A nanobody against a Brevundimonas DUF6968 family protein

The surface this nanobody covers on its target, a DUF6968 family protein from Brevundimonas, consists of a helix face, neighboring strands and nearby loops. Hydrophobic side chains lie there among charged and polar ones.

Target sequence: MSPPQIIASLSLDAVRADGEKIVIALAIGAPSISERHQTWACTLTLHPLLTKPQEVAGADSVQALSLTLRAARGILEDFTEKGGKLLLDAEAFPVDVWLGPRL

Starting nanobody: EVQLVESGGGLVQAGDSLRLSCTASGRSFDDYSAAWFRQAPGKEREFVSVIVPVNGRTDYADSVRGRFSISADSAKNTVYLQMNSLKPEDTAVYYCAVSPPLSTDSEDIEEEVSHWGQGTQVTVSS

This is the structural model for those sequences.
């Protein structure tokens, strides 16, 4: 099966709590029917915070996409809650502007 | 920060039922896959069940499918594990966990757990 087409991507500079500088690569694949989940899913890449791409399932393509953005936000917020820093163009990355507010 | 508090464990006899609860503070379970894992003495921790509360998707380990049921109450920010027809081999410490990727795949969940509870003991006597 071919990998899904990437429909959104973003590269962030980041600093882990221990001071290690990393580059976070976010990529979202187009919604498609997942055989594994038997419903719509998007592939979420968030290297290196996720060790491998993961599928985020939803009841339809809209929900799959919306939940994928929510998952990305949650992972990035967990990173910052544990002392990490996220940067875009050397300024603090405004997670809720890009990925939506916490509900 | 997220904190998870499990409750409901205890000593029961084979065939009995128990309901475990996991209440979260700090963030909503709607931001996570919420899962139960268990660890018996001398064994590796194993997946039991998962729910993605925001859309209701669930999955279960084969060893508990049909006997255990996972559910969520968003108003109380609580996830439940209803355990029916308990067997001595269900004896373990049960852990609540949350995983941000919103997956129902057990290996993906465990690899990406962001917060673990302290665990609650379930003991099933024969």
């Amino acid at each position: 099966m071919s990998p899904p087409q990437i429909i959104a991507s973003l590269s962030l500079d980041a600093v882990r709590a221990d001071g290690e500088k990393i580059v976070i690569a976010l990529a979202i694949g187009a919604p498609s029917i997942s055989e594994r989940h038997q419903t719509w899913a998007c592939t979420l890449t968030l290297h290196p915070l996720l060790t491998k791409p993961q599928e985020v399932a939803g009841a339809d393509s809209v929900q799959a996409l919306s939940l994928t953005l929510r998952a990305a936000r949650g992972i990035l917020e967990d990173f910052t809650e544990k002392g990490g820093k996220l940067l875009l163009d050397a300024e603090a990355f405004p997670v809720d502007v890009w990925l939506g507010p916490r509900l | 920060e997220v904190q998870l508090v499990e409750s409901g464990g205890g000593l029961v006899q084979a065939g009995d039922s128990l309901r475990l609860s996991c209440t979260a503070s700090g963030r909503s379970f709607d931001d996570y896959s919420a899962a139960w894992f268990r660890q018996a003495p001398g064994k590796e921790r194993e997946f039991v069940s998962v729910i993605v509360p925001v859309n209701g998707r669930t999955d279960y380990a084969d060893s508990v499918r049909g006997r255990f049921s996972i559910s969520a109450d968003s108003a109380k920010n609580t996830v439940y594990l209803q355990m029916n027809s308990l067997k001595p081999e269900d004896t373990a410490v049960y852990y609540c966990a949350v995983s941000p990727p919103l997956s129902t795949d057990s290996e993906d969940i465990e690899e990406e757990v962001s917060h673990w509870g302290q665990g609650t003991q379930v003991t099933v006597s024969s």

Residues are numbered sequentially along each chain, without an antibody numbering scheme. None of these binders has been made or tested; all structures and binding effects are computed. Each step makes substitutions in the parent, the best design so far, and is judged against it.

The first step is L102T, in CDR3, where the binder's leucine rests against target Leu67 and Ala71. If the binder takes on L102T, its engagement with the target is expected to be severely impaired. No reliable bound arrangement emerges. Threonine is shorter and more polar, and probably cannot cover this hydrophobic part of the helix.

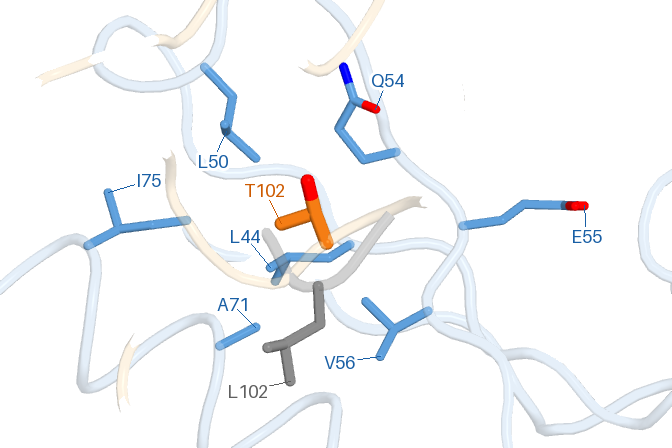
L102T near target Val56, Ala71 and Ile75, with the old side chain gray, the new one orange and target residues blue. These views use one predicted model apiece and draw its polar contacts as dashes; the text goes by what most predictions agree on, which may be fewer bonds.

R27D changes a CDR1 arginine that forms salt bridges with target Glu77 and Glu81 and lies against the like-charged target Arg102. Following R27D, predicted binding is reduced. The variant's placement is uncertain, but an acid facing these glutamates would plausibly turn attraction into repulsion.

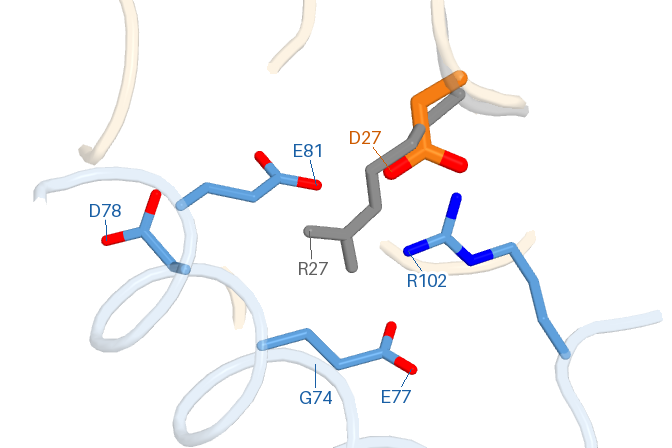
R27D laid onto the parent's pose, near target Glu77, Asp78, Glu81 and Arg102.

Next comes P101V+S106A, in CDR3. The binder's Pro101 packs against target Gln54 and Ile75, while its Ser106 has no lasting contact. When both are applied, binding is predicted to strengthen, so this variant becomes the parent. Val101 keeps only the Gln54 contact and Ala106 stays clear of the target. The contacts do not explain the gain, and neither substitution can be credited alone.

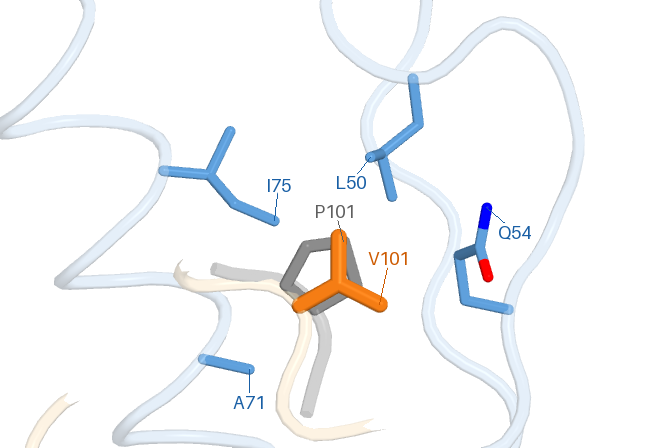
P101V near target Leu50, Gln54, Ala71 and Ile75.

S28T alters a CDR1 serine with no steady hold on the target. The variant is predicted to bind about equally well, and the parent stays. Threonine only grazes target Leu103, apparently too lightly to matter.

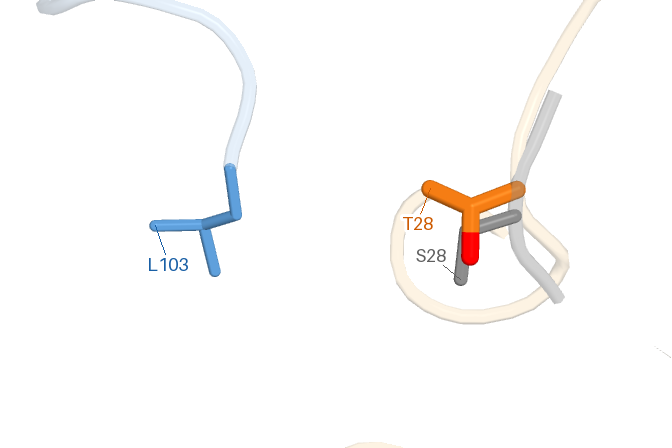
S28T beside target Leu103.

E107V replaces a CDR3 glutamate that just brushes target Lys52. For E107V, predicted binding is steady, and the substitution is not kept. Valine brushes the same lysine, suggesting that the charge here contributes little.

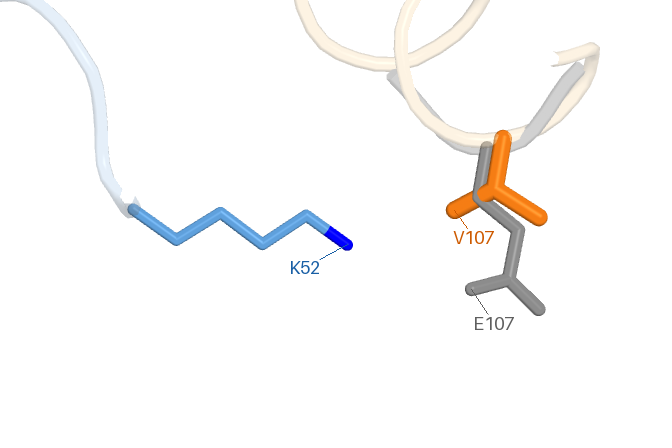
E107V beside target Lys52.

R57S changes a CDR2 arginine that hydrogen-bonds to target His37, including its backbone, and packs against target Ala57. Once R57S is made, the modelled interaction is undermined. Serine makes no lasting contact, probably for lack of reach, and the binder's Asn55 also loses its hydrogen bond to the Ala57 backbone.

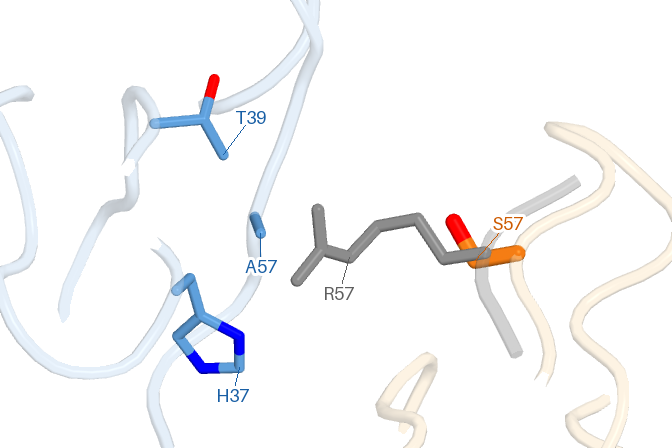
R57S near target His37, Thr39 and Ala57.

S103R replaces a CDR3 serine that lightly touches target Glu55. With this substitution, engagement is expected to be impaired. Arginine packs against and hydrogen-bonds to target Gln54, which also gains a bond from the binder's Glu112, and Val101 reaches target Ile75. However, the binder's Asp108 loses its packing on target Gln54, Glu111 its bond to Thr51, and Glu112 its packing on Leu50. The long side chain seems to unsettle the rest of the loop.

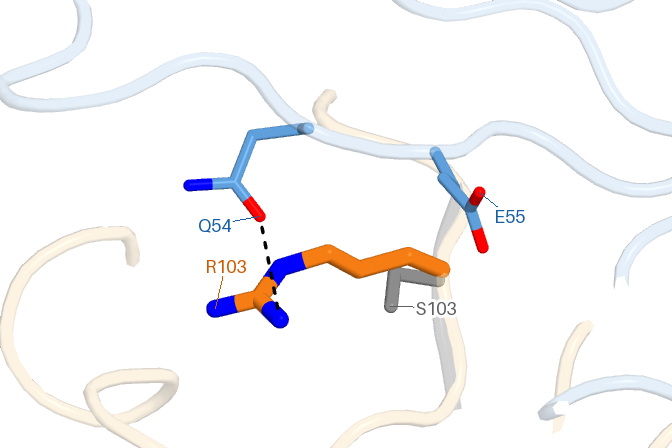
S103R near target Gln54 and Glu55.

N55L changes the CDR2 asparagine that hydrogen-bonds to the backbone of target Ala57. Following N55L, computed binding is reduced. Leucine packs against target Leu67 but cannot make that bond. The binder's Arg57 slips off target Ala57, and its Leu102 off Arg70 and Ala71. These losses apparently outweigh new polar contacts with target Asp78 and Thr51.

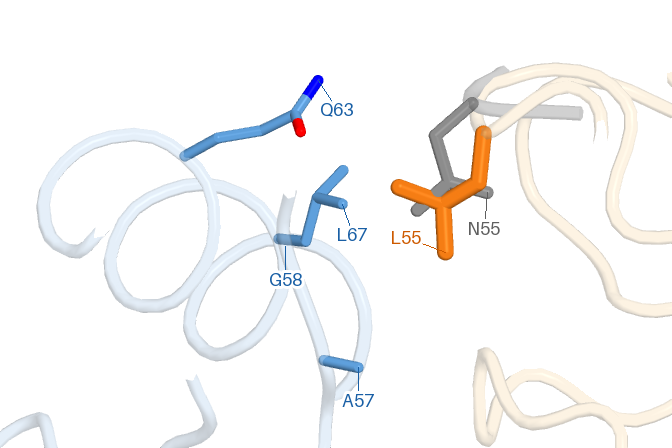
N55L near target Ala57, Gly58, Gln63 and Leu67.

S103T returns to the binder serine that skims target Glu55. When S103T is applied, binding is expected to strengthen, and the substitution is carried forward. Threonine lightly touches target His37, Gln54 and Glu55, and the binder's Val101 now packs against target Ile75. Arginine brought that packing too, so threonine's advantage may lie in being small enough to leave neighboring contacts intact.

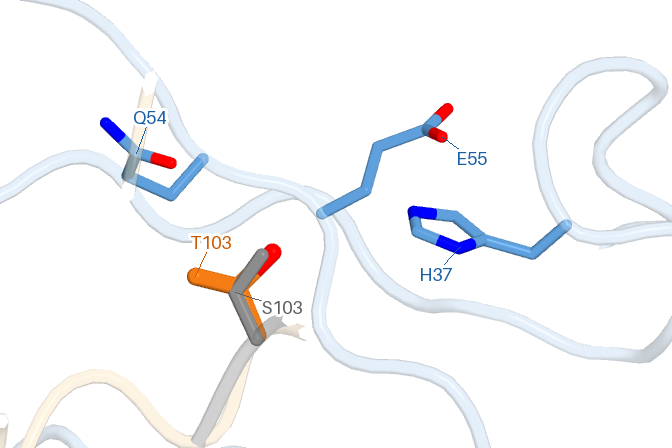
S103T near target His37, Gln54 and Glu55.

N55L is now made in the new parent, whose Asn55 both bonds to the backbone of target Ala57 and packs against target Leu67. This variant is predicted to bind far worse. It has no dependable bound pose, though the result again suggests that hydrophobic bulk cannot replace asparagine's polar fit.

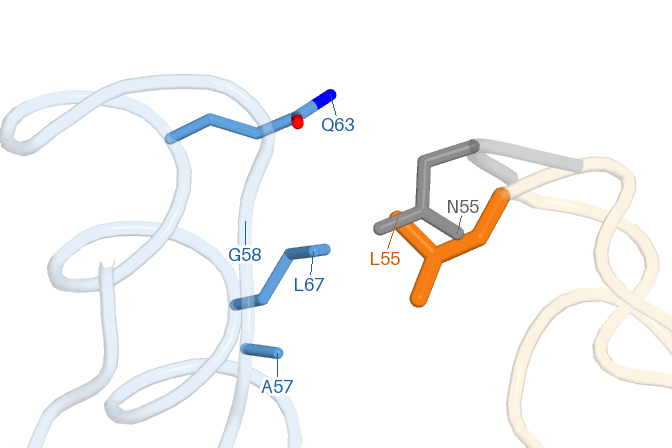
N55L in the Thr103 parent, near target Ala57, Gly58, Gln63 and Leu67.

L102R+S114A alters the binder's Leu102, which sits against target Leu67, Arg70 and Ala71, and its Ser114, which has a backbone hydrogen bond with target Lys82. For this pair, predicted binding is much lower. The complex cannot be modelled with confidence. A positive charge on a hydrophobic patch beside target Arg70 is a plausible cause, although the effect of S114A is not separated.

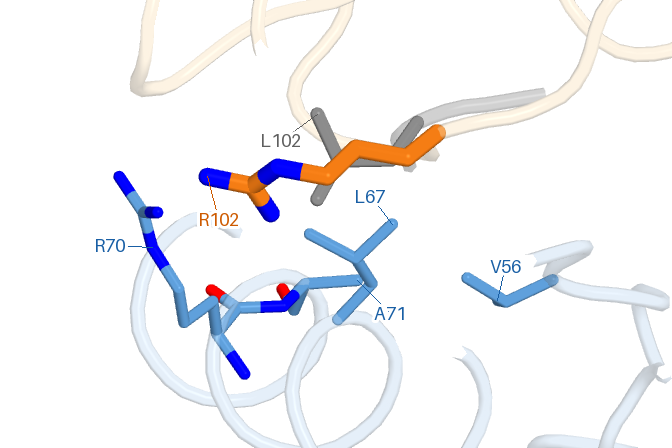
L102R near target Val56, Leu67, Arg70 and Ala71.

D31N changes a CDR1 aspartate that, in this parent, forms a salt bridge with target Arg102. Once D31N is made, the predicted interaction is about the same, so the parent stays. Asparagine hydrogen-bonds to the backbone of target Leu103, and the binder's Arg27 gains packing against target Glu77 and Glu81, perhaps offsetting the lost bridge.

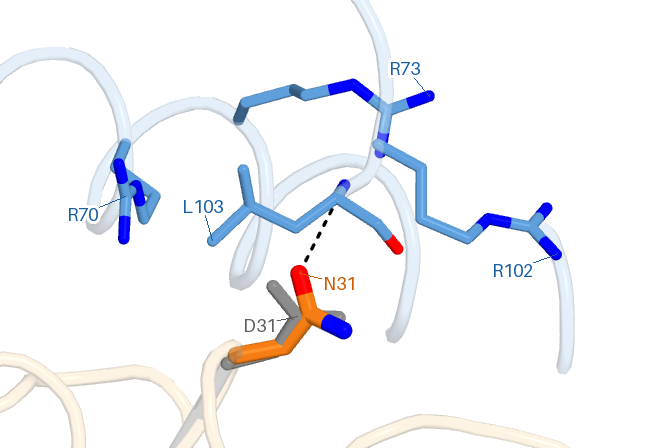
D31N near target Arg70, Arg73, Arg102 and Leu103.

R57T+D108Y replaces the binder's Arg57, which reaches the target's His37 backbone and Ala57, and its Asp108, which pairs with target Lys52 and packs against Gln54. If the binder takes on both, engagement is expected to be greatly impaired. Thr57 makes no steady contact. Tyr108 lies against target Lys52 and Gln54 and bonds to the Pro53 backbone, but the salt bridge is gone, and the binder's Leu102 leaves target Arg70. Either substitution, or both, may be responsible.

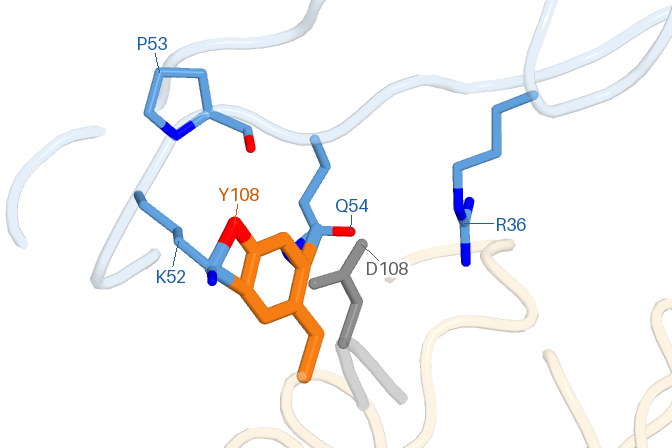
D108Y near target Arg36, Lys52, Pro53 and Gln54.

N55Q lengthens the binder asparagine that meets the target's Ala57 backbone and Leu67. Following N55Q, predicted binding is reduced. Glutamine keeps both contacts, yet the binder's Arg57 loses its hold on the target's His37 backbone and Ala57. An amide alone is therefore not enough: glutamine, like leucine, may disturb the neighboring arginine.

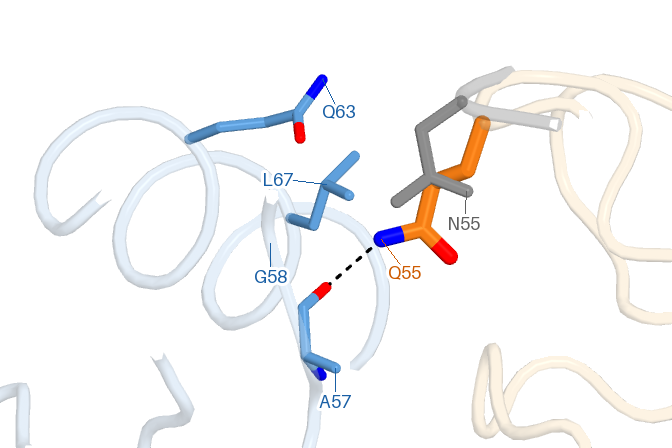
N55Q near target Ala57, Gly58, Gln63 and Leu67.

R57L changes that binder arginine, with its bond to the backbone of target His37 and its packing on target Ala57. When R57L is applied, binding is predicted to weaken. Leucine only grazes those residues. Together with the serine result, this suggests that the position needs both length and a hydrogen-bond donor.

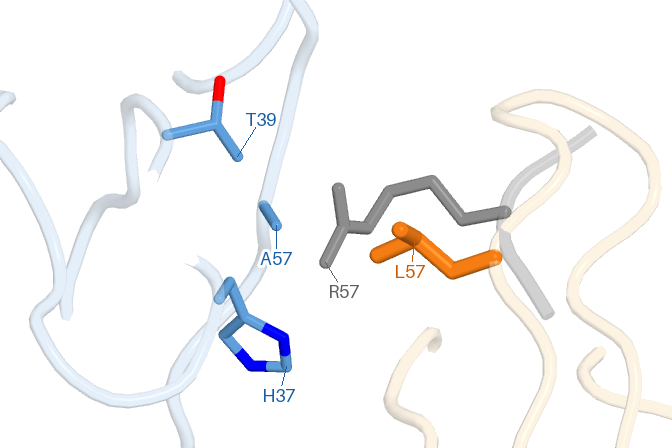
R57L near target His37, Thr39 and Ala57.

D105E+E111I alters two CDR3 acids: Asp105 packs against and forms a salt bridge with target Arg36, and Glu111 hydrogen-bonds to target Thr51. The variant is predicted to bind the target less well. Glu105 retains the Arg36 contacts and adds packing on target His37, whereas Ile111 scarcely meets Thr51. The missing hydrogen bond is a likely cost, but the longer acid could also contribute.

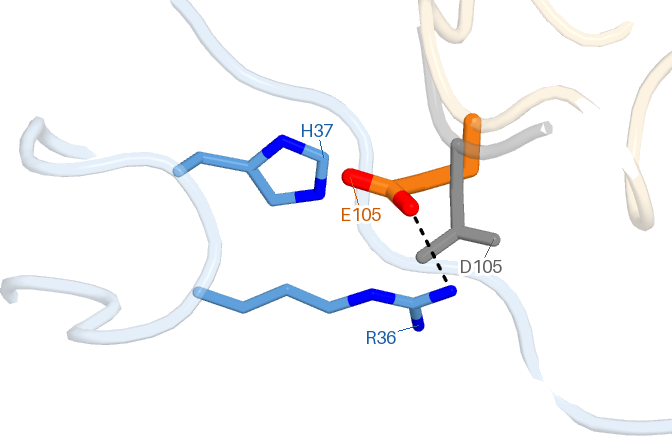
D105E near target Arg36 and His37.

E112Y replaces a CDR3 glutamate that packs against target Leu50. For E112Y, predicted binding is higher, and this becomes the parent. Tyrosine keeps the packing and hydrogen-bonds to target Thr51, including its backbone, while the binder's Asp108 gains a bond to target Gln54. A ring tipped with a hydroxyl seems well suited to a leucine beside a threonine.

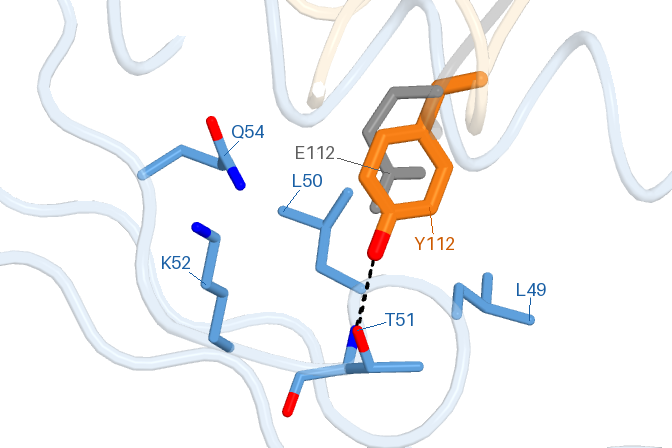
E112Y near target Leu49, Leu50, Thr51, Lys52 and Gln54.

I109L changes a CDR3 isoleucine with no lasting target contact. Once I109L is made, the modelled interaction is strengthened, and the substitution is kept. Leucine also stays off the target, so contacts offer no explanation; an effect on the loop's own shape is possible.

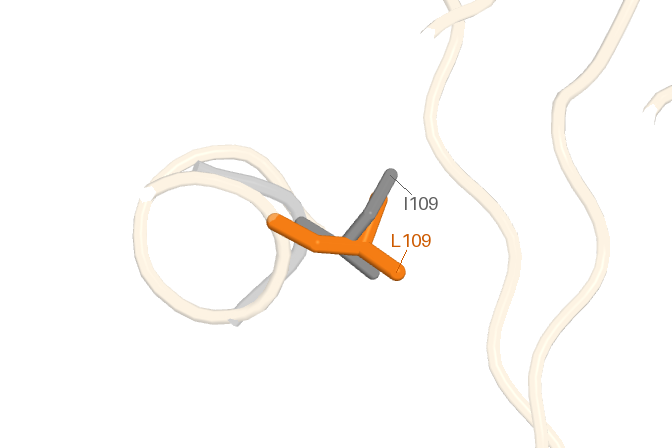
I109L, with no target residue close enough to be drawn.

Y112K replaces the binder tyrosine that rests on target Leu50 and bonds to target Thr51. If the binder takes on Y112K, engagement is expected to be impaired. Lysine still packs against Leu50, but the Thr51 bonds disappear, and the binder's Asp108 trades its bond to target Gln54 for a salt bridge with target Arg36. As with glutamate, reaching Leu50 appears insufficient to match tyrosine.

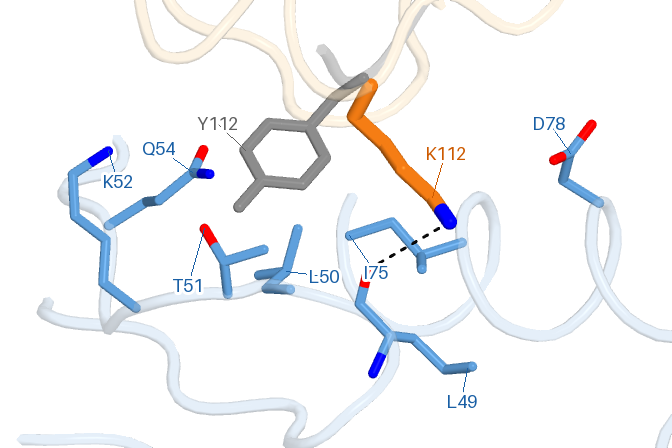
Y112K near target Leu50, Thr51, Gln54, Ile75 and Asp78.

The best design overall carries P101V+S103T+S106A+I109L+E112Y, all in CDR3. It is predicted to bind far better than the starting nanobody, with a confidently modelled interface.

Final nanobody: EVQLVESGGGLVQAGDSLRLSCTASGRSFDDYSAAWFRQAPGKEREFVSVIVPVNGRTDYADSVRGRFSISADSAKNTVYLQMNSLKPEDTAVYYCAVSPVLTTDAEDLEEYVSHWGQGTQVTVSS

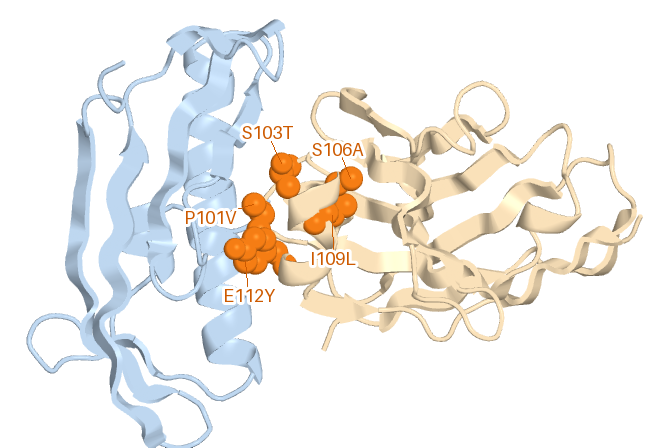
The final complex, with the target pale blue, the binder pale orange and side chains that differ from the start shown as orange spheres.

Against this target, the predictions favor a hydrophobic center. The binder's Leu102 covers target Leu67, Arg70 and Ala71, while its Pro100 and Val101 meet target Ile75. Small side chains suit binder position 103, with threonine preferred, and tyrosine at 112 serves both target Leu50 and Thr51.

Around that center, the predictions favor polar groups of the right charge and length. Binder Arg27 faces target Glu77 and Glu81, Asn55 bonds to the target's Ala57 backbone, and Arg57 reaches target His37. The best design also keeps the acids at binder positions 105, 108 and 111, facing target Arg36, Lys52 and Thr51, although these were changed only in pairs of substitutions. Binder positions 28, 31 and 107 tolerate the replacements tried, and leucine is preferred at 109 without touching the target.

The models argue against polar side chains at binder position 102, an acid at 27, larger residues at 55, shorter ones at 57, arginine at 103 and lysine at 112. They also caution against valuing a new contact without checking what the neighboring residues lose.